Mutations in a nanobody designed against acylphosphatase

The target was an acylphosphatase from Bacillaceae.

Target sequence: MKRVHVIVEGRVQGVGFRYFVQHEALKRQLTGWVKNNDDGTVEMEVQGNESALQLFLDTIEAGTMFAKVARMHIEPRDVRSDEKQFRIMYGSGF

Starting nanobody, numbered sequentially along the chain: QVQLQESGGGLVQPGGSLRLSCAASGLSISGASLSWYRQAPGKERELVATTNDLPNRPQYADSVKGRFTISRDNAKNTVSLQMNSLKPEDTAVYYCNLFRYRPGSLDDYWGQGTQVTVSS

The predicted pose of the binder on its target:
């Protein structure tokens, strides 16, 4: 069980990226949250099985037709025992 | 073979200072998240400080903010923890951790730990 904090830079806001992140996390039974930052980056914390987390990060880094990841900055975090969802924080019109 | 080697632990009086160092061998620390963790007797291991390579934004546990400073030297392949104004509650084994994501790979390496004891 591992938890990571991720900042994503690139063409990642207004292109459905947070919903893509949530979908890929839920598919892999990962918990956490994702949000848009005011500086145009996307921030998330993601927790789960190490193999699932690696595959999730590979998928996110690859992006989509519209979302292009330029850089990811990843740090470890302490695992949380009470987390059961993957939430989008601060609603967005995109 | 990847190895992380901590040094600088020891016995110190309250209010004193120590500097921990962690030397990596077998891979470059460039692009990695480097962290210090600690485990006190009877407690769970906790994150103390972490730093990424880019952006370089050190993060600290609330209990050590303003007293501890993490720094990295990519040229020397080391990460350090300057610990000032030490308190008895800082007594723990301190572990260095290297964490790096690359496509297809998730690196997670640990040092053996170094004891820090703060006692009068």

Every structure and outcome below reflects a computational prediction of the interface, and none was measured in a laboratory.

In round 1, the binder with S33F and D108E was predicted to outbind the starting design. In CDR1, S33 had only grazed the target's I74, E75 and P76, whereas the larger F33 rested against E75 and P76. In CDR3, E108 preserved the salt bridge that D108 had made with target K2. Neither mutation could be credited alone, and the pair was carried forward as the running best.

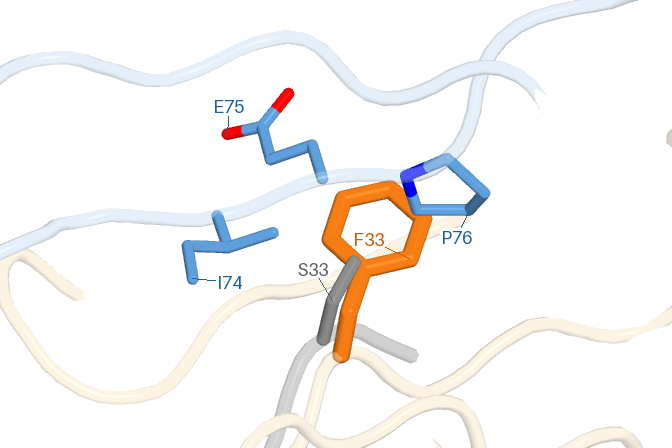
S33F near target I74, E75 and P76, with the old side chain gray, the new one orange and the target's residues blue. Dashes in these pictures mark polar contacts in a single prediction; the text follows the consensus of the predictions, so the two can differ.

In round 2, R57Y in CDR2 was predicted to be highly detrimental to binding. The binder's R57 had made no stable contact with the target, yet the tyrosine variant could not be placed reliably. The contacts did not explain this loss, and arginine stayed.

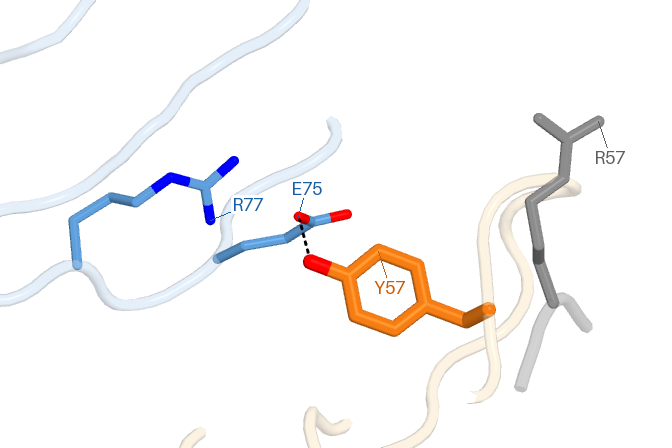
R57Y with target E75 and R77.

In round 3, the N52G variant was predicted to bind about as well as the running best. Glycine gave up the hydrogen bond from this CDR2 asparagine to target E75 and made no lasting contact, suggesting that the bond contributed little. Like other neutral mutations, it was not adopted.

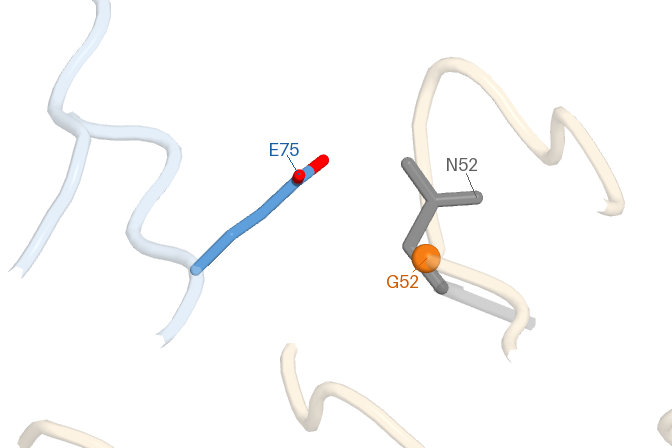
N52G beside target E75.

In round 4, the binder bearing Y101M was predicted to engage the target far less tightly than the running best. Y101, in CDR3, had lain against target L57, M72 and I74 while hydrogen-bonding to the backbone of L57 and D58 and to the D58 side chain. The methionine variant had no dependable pose and was dropped. A flexible chain without ring or hydroxyl probably could not anchor the loop between helix and strand.

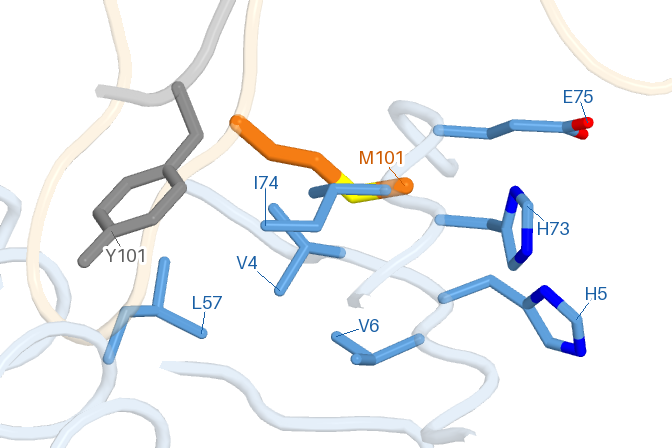
Y101M laid onto the earlier design's pose, with target residues including V4, L57 and I74.

In round 5, F33A, swapped into the running best, greatly boosted predicted binding and was kept. Alanine stayed against target E75 but lost the phenylalanine's contact with P76. Elsewhere, the backbone of framework L47 gained a hydrogen bond to target D78, N52 settled against E75, and the binder's F99 exchanged contact with E75 for I74. The smaller side chain may have let the nanobody sit more snugly along the strand.

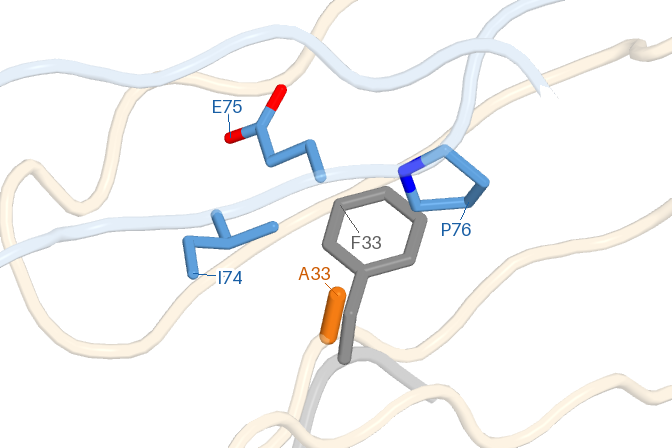
F33A beside target I74, E75 and P76.

In round 6, the binder with Y101F was predicted to underperform the running best. The ring still met target L57, D58, M72 and I74, but the hydrogen bonds to L57 and D58 were gone. A backbone hydrogen bond gained between binder G104 and target Q54 apparently did not compensate for the missing hydroxyl, and tyrosine was retained.

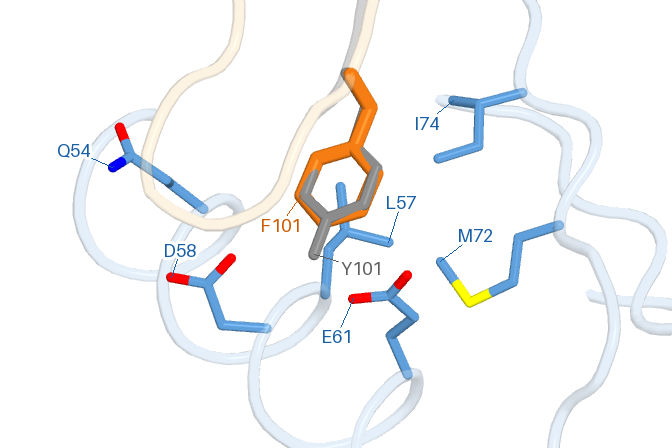
Y101F with target L57, D58, M72 and I74.

In round 7, S35N in CDR1 was predicted to be neutral for binding. Asparagine leaned on target P76, which serine had only brushed, and the binder's D53 gained a hydrogen bond to target H73. These added contacts brought no evident benefit, so serine stayed.

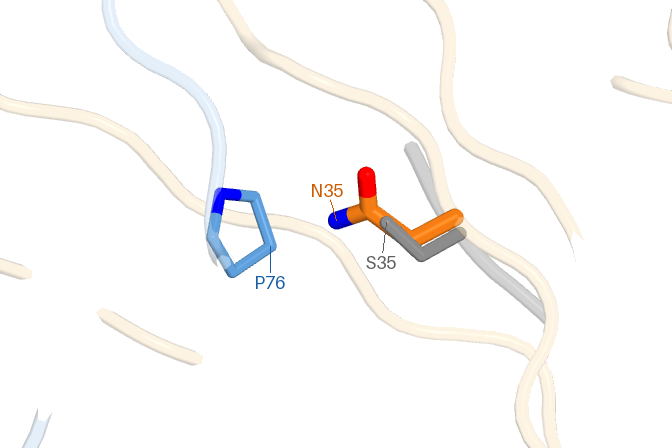
S35N beside target P76.

In round 8, the F99L variant was predicted to bind more strongly, and it became the running best. F99, in CDR3, had touched target V4, I74 and P76, while leucine kept only P76. The binder's L106 gained contact with target L57, although E108 came close to the like-charged target E50. The smaller hydrophobic side chain perhaps allowed CDR3 to settle better against the helix.

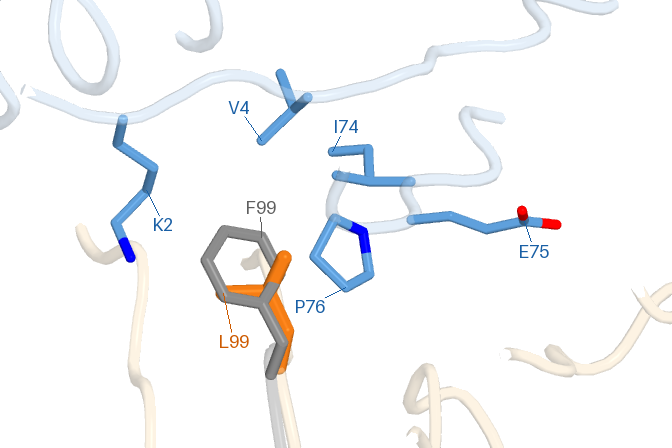
F99L with target V4, I74 and P76.

In round 9, the binder bearing L34M in CDR1 and D53G in CDR2 was predicted to engage the target about as tightly as the running best. Neither position held a persistent contact before or after, consistent with the neutral result, though framework L47 newly met target P76. The pair was not kept.

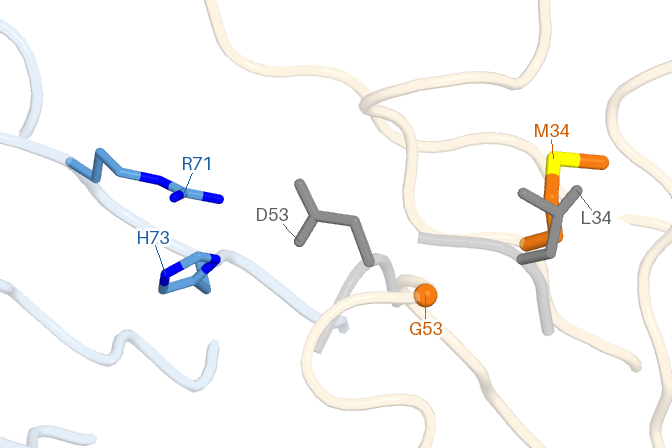
D53G and L34M, with target R71 and H73.

In round 10, N52G and D53A, swapped in together, left predicted binding essentially unchanged and were set aside. N52 had rested on target E75 and hydrogen-bonded to it, and G52 made a hydrogen bond to E75 through its backbone instead. A53 only skimmed target H73. The asparagine side chain again appeared dispensable.

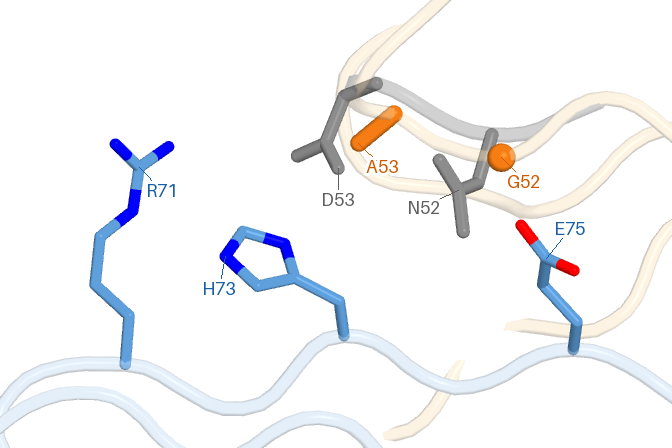
N52G and D53A near target R71, H73 and E75.

In round 11, the binder with D53H was predicted to match the running best, which stayed in place. Histidine made glancing contact with target H73, where aspartate had made no steady contact. Position 53 seemed to lie at the interface's edge, tolerating varied size and charge.

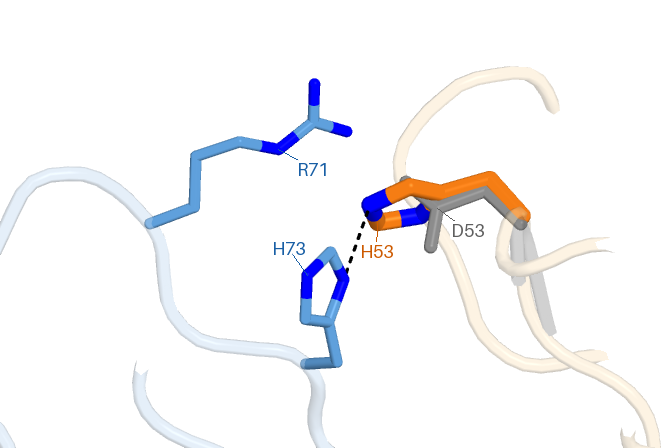
D53H near target R71 and H73.

In round 12, T50H in CDR2 was predicted to be highly detrimental to binding and was discarded. Threonine had lightly touched target E75, P76 and R77. Histidine pressed against E75 and hydrogen-bonded to R77, and the binder's Q59 also bonded to R77. The added contacts did not account for the loss, though the ring may have crowded this close approach.

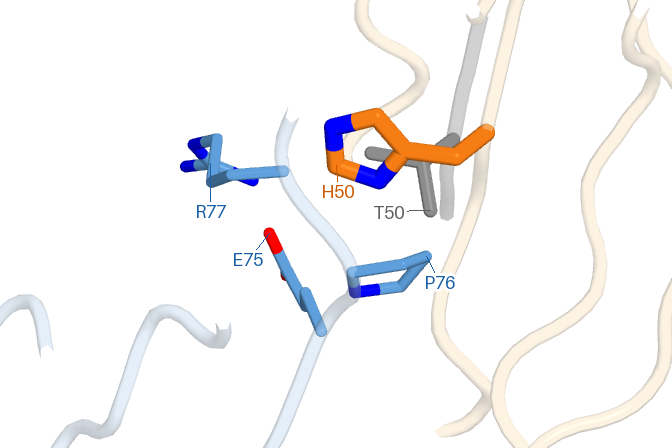
T50H beside target E75, P76 and R77.

In round 13, the E108R variant was predicted to bind much like the running best and was not adopted. Glutamate had formed a salt bridge with target K2 while lying near E50. Arginine touched both and reversed the arrangement, bridging to E50 while lying near the like-charged K2. Either charge thus met an attraction and a repulsion, which plausibly explained the tie.

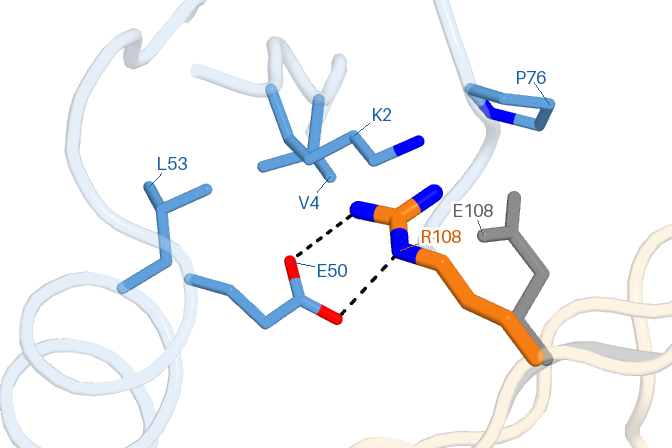
E108R with target K2 and E50.

In round 14, the binder bearing T50D was predicted to engage the target far less tightly than the running best. Threonine's light contacts with target E75, P76 and R77 gave way to an uncertain binding mode. A carboxylate near E75 may have been repelled. Considered with T50H, the result suggested a preference for a small, uncharged residue, and threonine stayed.

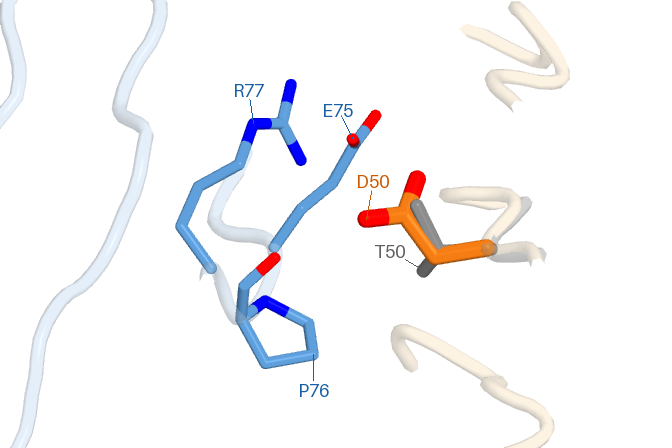
T50D laid onto the earlier design's pose, with target E75, P76 and R77.

In round 15, A33G and S105F, swapped in together, impaired predicted binding and were not kept. Glycine lost alanine's contact with target E75 and only grazed I74. In CDR3, F105 merely brushed target Q54, as serine had. Losing the methyl group or exposing a hydrophobic ring could each have been costly, but the effects were not separated.

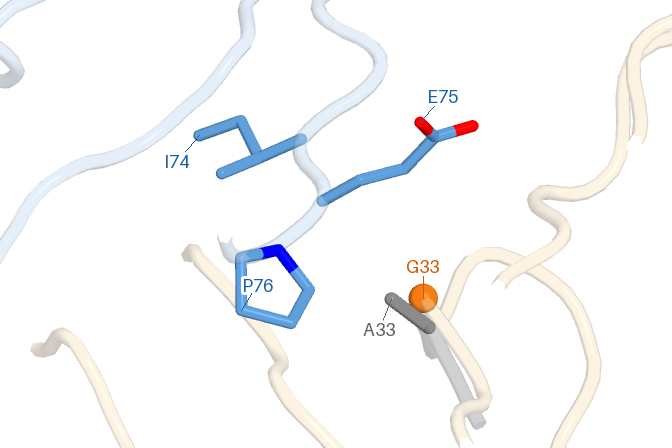
A33G beside target I74, E75 and P76.

In round 16, the binder with L106Y was predicted to underperform the running best by a wide margin. This CDR3 leucine had nestled against L53, Q54 and L57 of the target helix. Tyrosine lost L53, and contacts shifted elsewhere, with binder Q59 reaching target R77 and N52 no longer resting on E75. The larger, more polar side chain probably fitted the hydrophobic patch poorly, and leucine was retained.

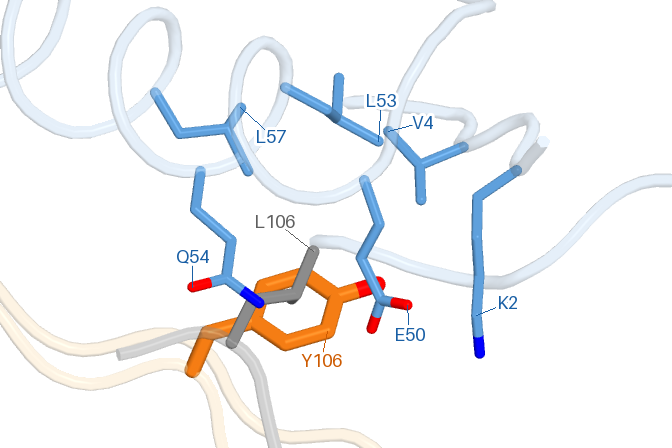
L106Y with target L53, Q54 and L57.

In round 17, A33S with L99F was predicted to be highly detrimental to binding, and the pair was dropped. Both restored starting residues. Serine touched target E75 as alanine had, and phenylalanine regained V4 and I74 alongside P76. The loss agreed with round 8, where leucine was favored despite touching less, but serine's share could not be isolated.

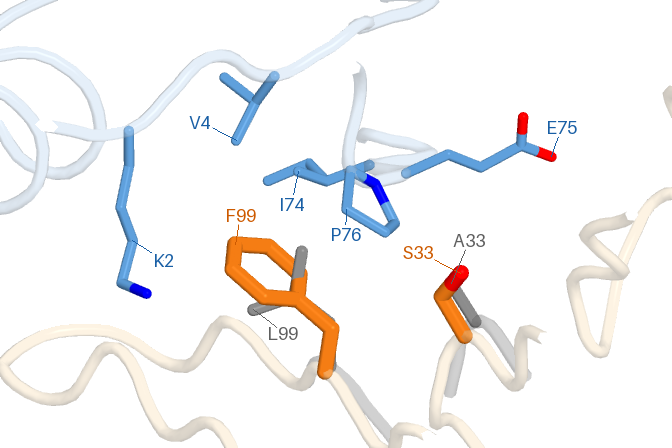
L99F and A33S with target V4, I74, E75 and P76.

In round 18, the variant with L106Y and E108V was predicted to bind far more weakly and was discarded. Y106 again lost target L53, while valine gave up the salt bridge to K2 and held no stable contact. Because L106Y alone had already caused a large predicted loss, the cost of removing the charge remained unclear.

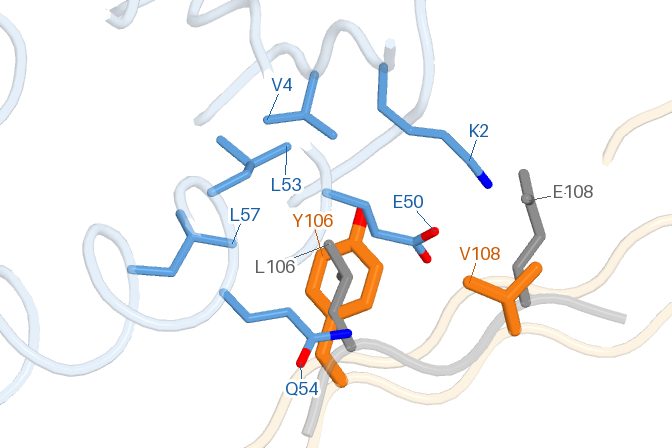
L106Y and E108V with target K2, E50, L53, Q54 and L57.

In round 19, the binder bearing Y101F, now alongside L99, was predicted to engage the target less tightly than the running best. Phenylalanine kept contact with target L57, D58, M72 and I74 and added E61, but lost the hydrogen bonds to D58. This again pointed to the value of the hydroxyl, and tyrosine stayed.

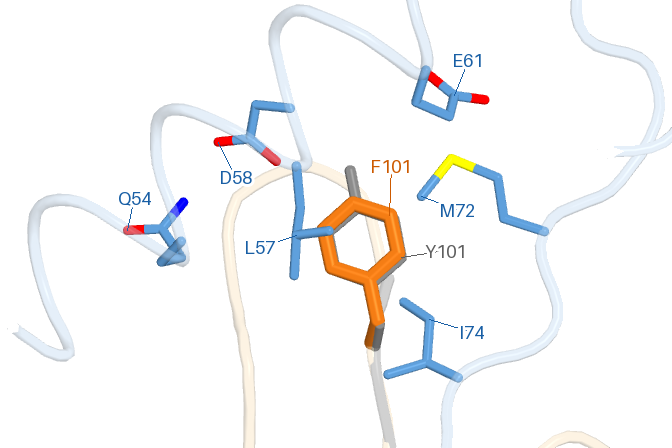
Y101F with target L57, D58, E61, M72 and I74.

The overall best was the round 8 design, which differed from the start by S33A, F99L and D108E. It had a confidently modelled interface and was predicted to bind far better than the starting nanobody.

Final sequence: QVQLQESGGGLVQPGGSLRLSCAASGLSISGAALSWYRQAPGKERELVATTNDLPNRPQYADSVKGRFTISRDNAKNTVSLQMNSLKPEDTAVYYCNLLRYRPGSLDEYWGQGTQVTVSS

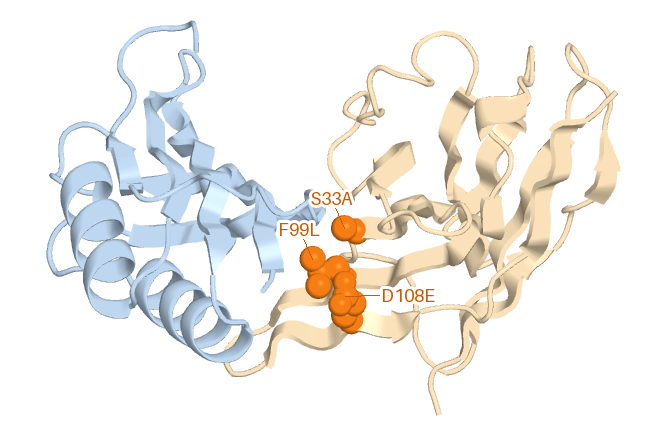
The final complex, with the target pale blue, the binder pale orange and side chains that differ from the start as orange spheres.

Overall, the predictions favored a binder whose CDR3 gripped the target's helix and adjacent strand. Position 101 called for tyrosine, with its ring against target L57, M72 and I74 and its hydroxyl available to D58. Position 106 favored leucine on target L53, Q54 and L57, while the G104 backbone hydrogen-bonded to Q54 and D58. Along target E75 and P76, modest side chains were preferred: alanine at binder position 33, threonine at 50 and leucine at 99. Position 108 accepted either charge between target K2 and E50, and positions 35, 52 and 53 tolerated the substitutions tried.

The predictions argued against phenylalanine at 33 or 99, histidine or aspartate at 50, tyrosine at 57 or 106, and removal of the ring or hydroxyl at 101. On this surface, a side chain that touched more of the target was often no better in predicted binding than a smaller one.